The starting design is a 64-residue minibinder with two helices, set against a hemerythrin domain-containing protein from Nocardia.

Target sequence: MSDSTEEADAVELLCRQHRRLRTLFTETAQAADTGERERKFFELRRLLAVHETAEEEIVHPRARRTLDAGDTVVRARLAEENKAKHQLAELESLDVGSAEFEAKLAQLERDVLAHADREEREEFAALRDGLAPEELRRMRRLVELAESVAPTRPHPGVESATANLLTGPFATMVDRARDLIARRG

Starting design: MTVEEKIQAKIDEFRPLLERLLELVKESLERHPGDTTDADFYLELMIALNAIYNRKVQEIREAA

Predicted starting complex, target first:
């Protein structure tokens, strides 16, 4: 896909990553030999881990404030992402040539693609409706920043967007900024 | 360095960045009353930095 990267926004980036994930699942499942399957699975794991980290840190917090039922929607998406982390960890322990790897990869594919579809229908649609184009382009830069420092492996149970936002020595500053904006907005 | 010292170093690294962003939120709201566009952007950066900080601390604790 060849388009202007300078003008692409966060939703365009994330949807492109969903399409790449779909392709990587197919390529992993249909690899000609186990060496190729290991290489494609490595790419798949890396992209999924990085993509979900950026969603947890950048996308879900903003969508939560944009959607009317945002707490419920985001909680469901976070639970799905945590399940995917467990599924990836299981796959990492399996021989890529085994029947068990094949079955669990197929299940992960179904779960991830359904998750992506729900994000596109609910959260991403809400972001397009609620944010100006320039805001979405700035959000893309935040997503790219988060991805650049994200772990490339899943860490089940280690992080959630809600836990990360509400804890630590800086949570009060974030809350103060939010309150200032709410009073002026 | 101890785990506590490594975590304090991360606090010292991130605190001025978050403090500067909070000031930018305040300045943008004063400069453009009723227009929260820039302030919203600075808030999203603060949220991202806080999440990155928490991940860095978790990595320090897991390595201990």
């Amino acid at each position: 896909m060849s388009d202007s990267t300078e003008e692409a926004d966060a939703v365009e980036l994330l949807c492109r990553q969903h399409r790449r994930l779909r392709t990587l699942f197919t390529e992993t499942a249909q690899a000609a030999d186990t060496g190729e399957r290991e290489r494609k699975f490595f790419e798949l794991r890396r992209l999924l881990a990085v993509h979900e980290t950026a969603e947890e840190e950048i996308v879900h917090p903003r969508a939560r404030r944009t959607l009317d039922a945002g707490d419920t929607v985001v909680r469901a998406r976070l639970a799905e992402e945590n399940k995917a982390k467990h599924q990836l960890a299981e796959l990492e322990s399996l021989d890529v040539g085994s029947a068990e790897f094949e079955a669990k990869l197929a299940q992960l594919e179904r779960d991830v693609l359904a998750h992506a579809d729900r994000e596109e229908r609910e959260e991403f649609a809400a972001l397009r409706d609620g944010l100006a184009p320039e805001e979405l382009r700035r959000m893309r830069r935040l997503v790219e920043l988060a991805e650049s420092v994200a772990p490339t492996r899943p860490h089940p149970g280690v992080e959630s967007a809600t836990a990360n936002l509400l804890t630590g020595p800086f949570a009060t500053m974030v809350d103060r900024a939010r309150d200032l904006i709410a009073r002026r907005g | 360095m101890t785990v506590e010292e490594k975590i304090q170093a991360k606090i010292d690294e991130f605190r001025p960045l978050l403090e500067r962003l909070l000031e930018l939120v305040k300045e943008s709201l004063e400069r453009h009353p009723g227009d929260t566009t820039d302030a919203d952007f600075y808030l999203e950066l603060m949220i991202a930095l806080n999440a990155i900080y928490n991940r860095k601390v978790q990595e320090i604790r897991e390595a201990a």

Both binder helices lie against a largely nonpolar stretch of the target running from P169 to I181. In the first helix, the binder's F14, R15 and L18 gather around target F170, while L22, V25 and L29 follow the target helix toward I181. The second helix places M46 against target M173, V174 and A177, and reaches across to target E57, L142 and V149. All structures and changes in binding described here are computed, and none has been checked by experiment.

## M46G

Problem: What happens when the binder's M46, in the second helix, loses its side chain through M46G?

Solution: The mutation is predicted to impair binding. Methionine lies against target M173, V174 and A177, whereas the glycine variant cannot be placed on the target with confidence. Glycine probably leaves this nonpolar patch uncovered and may also loosen the helix. The starting design remains the current lead.

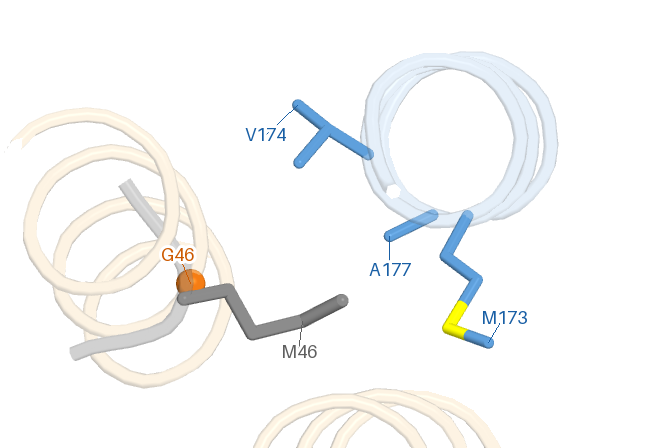
M46G beside target M173, V174 and A177, with the old side chain in gray, the new one in orange and target residues in blue. Throughout, dashed lines are the polar contacts of just the one model drawn; the text counts only contacts that most of the models share.

## M46V

Problem: How does a short, branched hydrocarbon fare at the same position, in M46V?

Solution: This variant comes out behind in the prediction. Methionine's contacts with target M173, V174 and A177 give way to an uncertain binding arrangement. Valine is nonpolar too, so the result suggests that methionine's reach and flexibility also matter. The mutation is dropped.

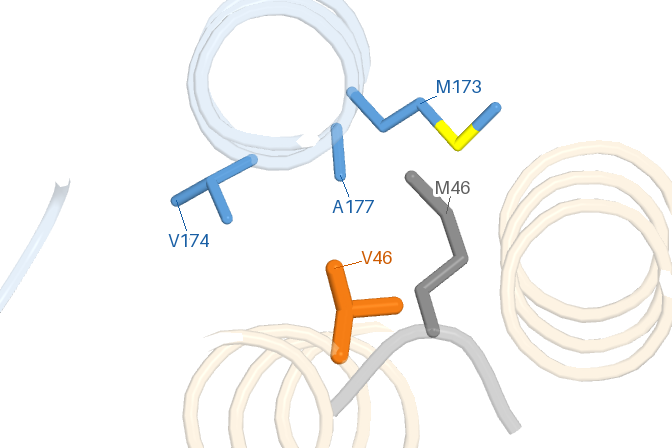
M46V with target M173, V174 and A177.

## E62G

Problem: Does E62G, near the end of the binder's second helix, make a difference?

Solution: Predicted binding is essentially unchanged. The glutamate only grazes target V158, and glycine makes no lasting contact, so there seems to be little to lose here. The current lead keeps E62.

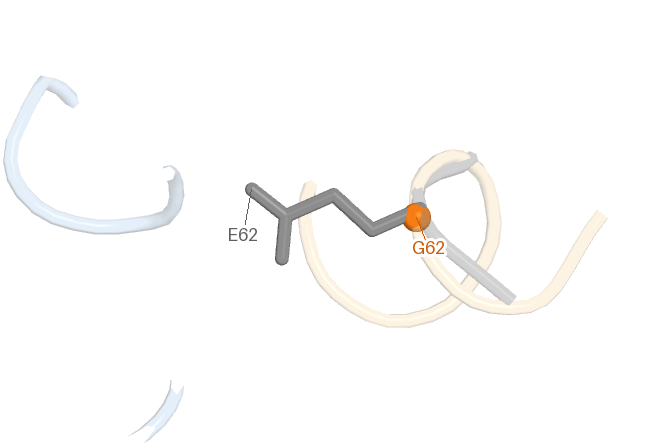
E62G, with the old binder laid onto the new pose and no target residue near enough to draw.

## Q58A

Problem: What does Q58A do, one helical turn closer to the middle of the binder?

Solution: The variant comes out about level in the prediction. Glutamine rests against target V158, which the shorter alanine just brushes. That peripheral contact apparently contributes little, and the mutation is not carried forward.

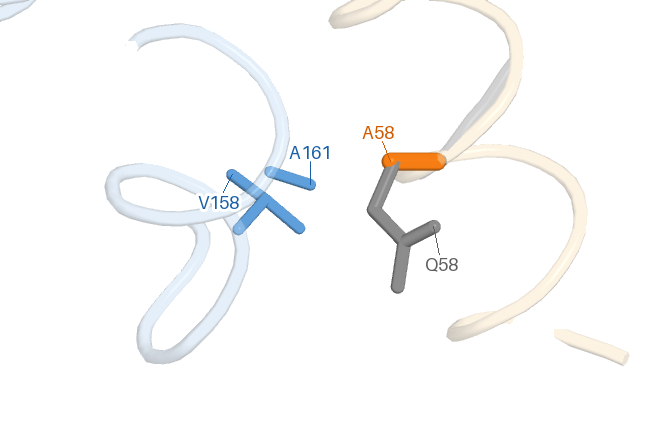
Q58A near target V158 and A161, with the old binder laid onto the new pose.

## D38S

Problem: What follows from D38S, which puts a small, neutral hydroxyl side chain early in the binder's second helix?

Solution: The modelled interface improves. Aspartate has no consistent partner on the target, while serine hydrogen-bonds to target N82 and touches K85.

The binder also moves. Its R20, V25 and R31 gain contacts with target E57, L180 and L78, respectively. Meanwhile F41 leaves target R138, N54 loses its hydrogen bond to the backbone of target N164, and R55 loses its salt bridge to target E57. The benefit may therefore come from the new seating as much as from serine's own bond. The D38S variant becomes the current lead.

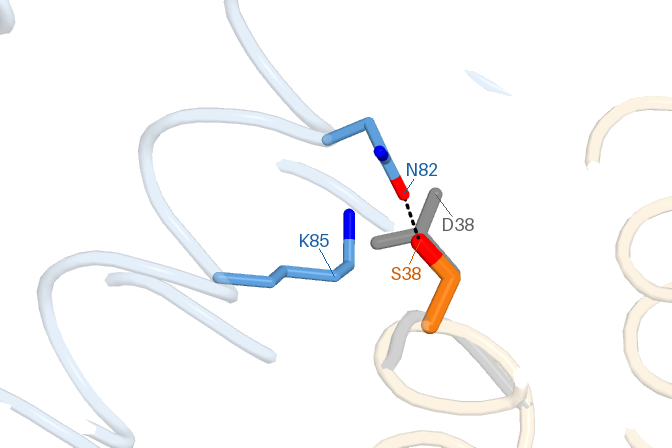
D38S with target N82 and K85, the old binder laid onto the new pose.

## L29F

Problem: How does an aromatic ring fare late in the binder's first helix, in L29F?

Solution: The variant falls behind the current lead in the prediction. Leucine sits against target L180 and I181, and phenylalanine keeps both while reaching R184. Elsewhere, however, the binder's R31 and F41 part from target L78 and R45, and D35 loses its hydrogen bond to target N82. The bulkier ring may be accommodated at the expense of the wider fit. L29 stays.

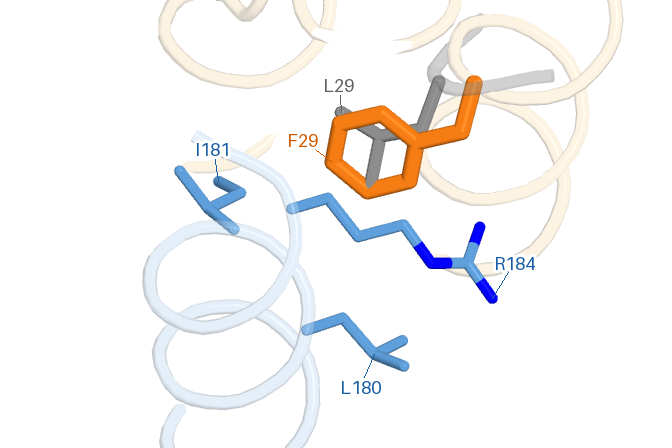
L29F with target L180, I181 and R184, the old binder laid onto the new pose.

## M46D

Problem: What is the effect of M46D, which brings a short acidic side chain into the binder's second helix?

Solution: The modelled interface deteriorates sharply. In the current lead, methionine still covers target M173, V174 and A177, but with aspartate no reliable placement emerges. Burying a carboxylate there would strip away its water without offering a charged partner, a likely cost on top of the lost packing. M46 is retained.

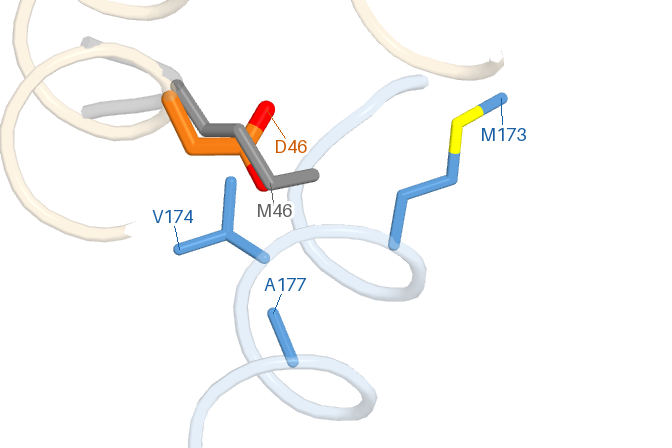
M46D near target M173, V174 and A177, with the variant laid onto the earlier design's pose.

## L29Y

Problem: What happens with L29Y, which gives the binder's position 29 a ring tipped with a hydroxyl?

Solution: The mutation is predicted to impair binding severely. Leucine's contacts with target L180 and I181 are replaced by a complex too uncertain to interpret. Tyrosine plausibly combines the bulk of phenylalanine with a polar group that is hard to satisfy on this surface. The current lead stands.

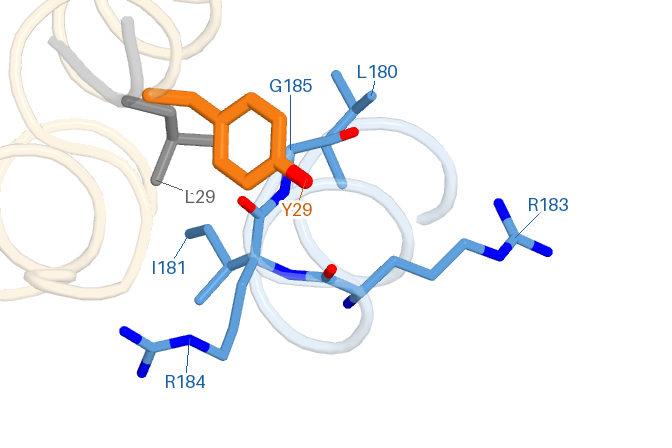
L29Y near target L180, I181, R183, R184 and G185, with the variant laid onto the earlier design's pose.

## L29Q

Problem: How does L29Q, a flexible polar replacement at that position, compare?

Solution: It comes out behind in the prediction. Glutamine keeps leucine's contact with target I181 but loses L180. The binder's E13, L21 and L22 pick up target L145, E57 and M173, and K26 moves away from the like-charged target R176, but R31 and H32 lose target L78 and N82. An amide is probably a poorer match than leucine for these hydrocarbon side chains. The mutation is discarded.

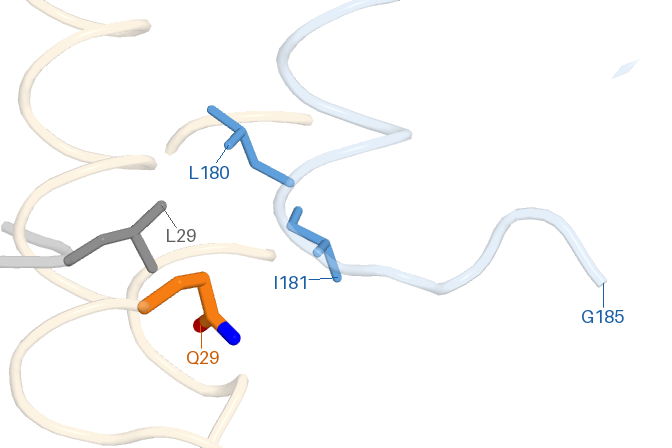
L29Q with target L180, I181 and G185.

## M46E

Problem: What does M46E do, with an acidic side chain closer to methionine in length?

Solution: The variant ends up far behind in the prediction. Where methionine meets target M173, V174 and A177, glutamate yields no dependable model of the complex. Together with the glycine, valine and aspartate results, this suggests that the site needs both length and nonpolar character. The current lead keeps M46.

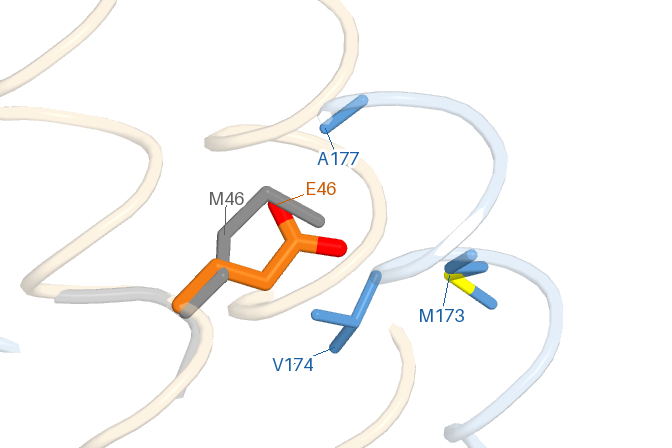
M46E near target M173, V174 and A177, with the variant laid onto the earlier design's pose.

## R15I

Problem: How does R15I, a swap from charged to nonpolar in the binder's first helix, affect the complex?

Solution: The modelled interface deteriorates greatly. Arginine and isoleucine both lie against target F170, but the variant loses the contacts of binder R31 and F41 with target L78 and R45, along with the hydrogen bond from D35 to target N82. Arginine may suit an aromatic neighbour better, though the contacts do not explain so large an effect. R15 stays.

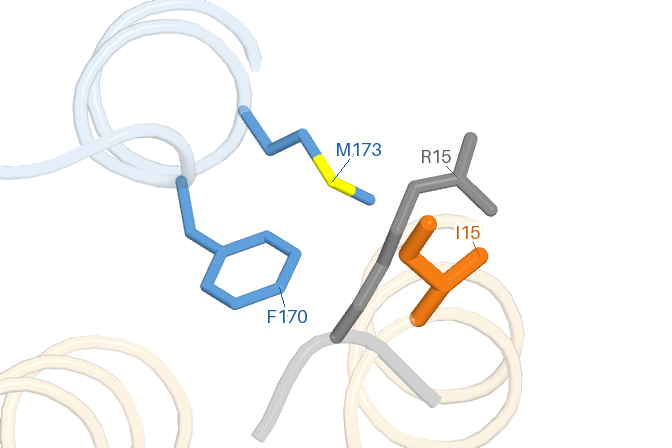
R15I with target F170 and M173.

## R20D

Problem: What comes of reversing a charge in the middle of the binder's first helix, with R20D?

Solution: The mutation is predicted to improve binding substantially. Arginine lies against target E57, whereas aspartate forms a salt bridge with target R138, and the binder settles into a different position. Its P16, L21 and L24 gain contacts with target R138, L142 and P61, while V25, R31 and H32 give up target L180, L78 and N82.

The new charge pair probably helps anchor the first helix where its leucines can meet nonpolar partners. This variant, carrying D38S and R20D, becomes the current lead.

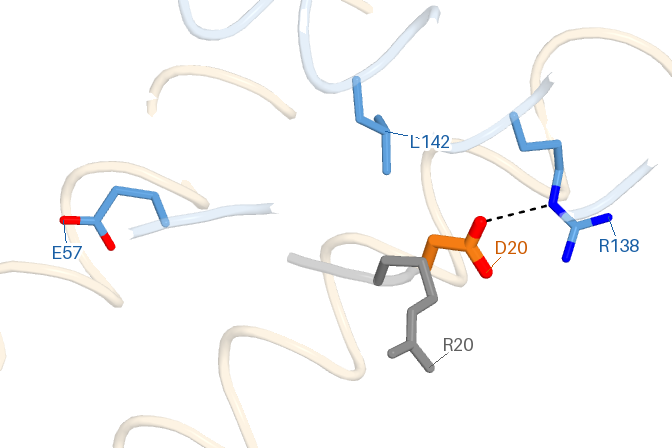
R20D with target E57, R138 and L142.

## N54Q

Problem: Does lengthening an amide in the binder's second helix, through N54Q, change anything?

Solution: The modelled interface holds about steady. Asparagine hydrogen-bonds to target T167, and glutamine bonds to the backbone of the same loop residue. Either amide seems able to serve here, and the current lead keeps N54.

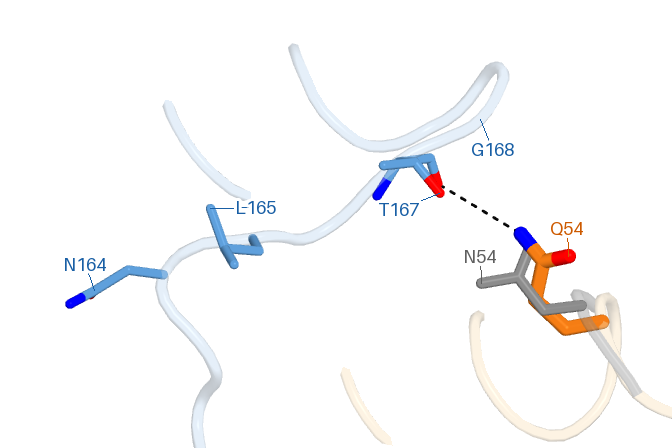
N54Q with target N164, L165, T167 and G168.

## E13D

Problem: What about shortening an acid in the binder's first helix, through E13D?

Solution: Predicted binding stays much the same. Glutamate both lies along target R141 and forms a salt bridge with it. Aspartate keeps only the salt bridge, while binder V25 regains target L180. The preserved charge pair may matter more than side-chain length. The mutation is not adopted.

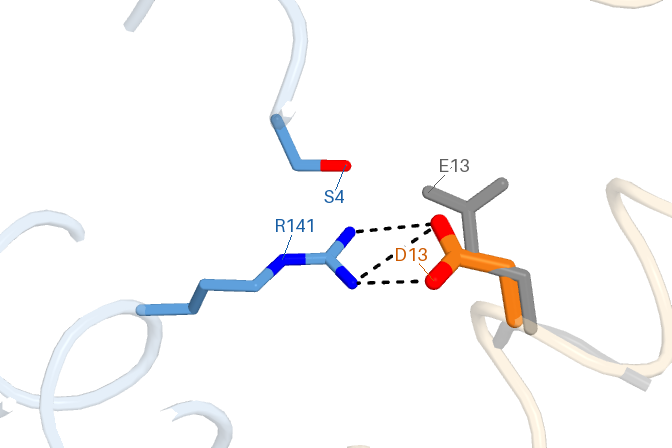
E13D with target S4 and R141.

## L29F with R20D present

Problem: How does L29F fare now that the binder sits differently?

Solution: It is again predicted to impair binding. Leucine now reaches target R184 as well as L180 and I181, so phenylalanine adds no new partner, and binder R31 loses its salt bridge to target D71. The ring once more appears to disturb nearby contacts. L29 is kept.

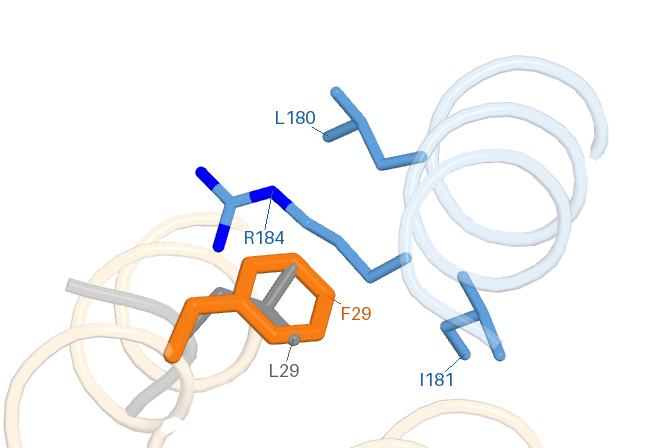
L29F with target L180, I181 and R184.

## What the predictions favor

The best design overall carries D38S and R20D. It comes out far ahead of the start in the prediction, with a confidently modelled interface.

Final design: MTVEEKIQAKIDEFRPLLEDLLELVKESLERHPGDTTSADFYLELMIALNAIYNRKVQEIREAA

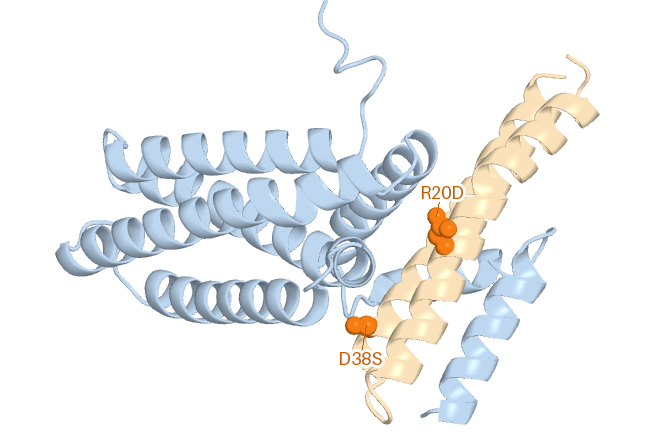
The whole final complex, with the target in pale blue, the binder in pale orange and the side chains that differ from the start as orange spheres.

The predictions favor a nonpolar centre, with the binder's long, flexible M46 over target M173, V174 and A177, and L29 against L180, I181 and R184. They also favor keeping R15 beside target F170. In the final model, binder F41 and L45 extend the packing to target A146 and V149, although neither position is tested by mutation.

Around this centre, acids suit the target's arginines: binder D20 pairs with R138, and either acid at position 13 pairs with R141. Serine is favored over aspartate at position 38, where it ends up hydrogen-bonded to target E57. Position 54 accepts either amide, and positions 58 and 62 tolerate the smaller residues tried.

For predicted binding, the changes to avoid are short or acidic side chains at 46, aromatic rings or glutamine at 29, and isoleucine at 15.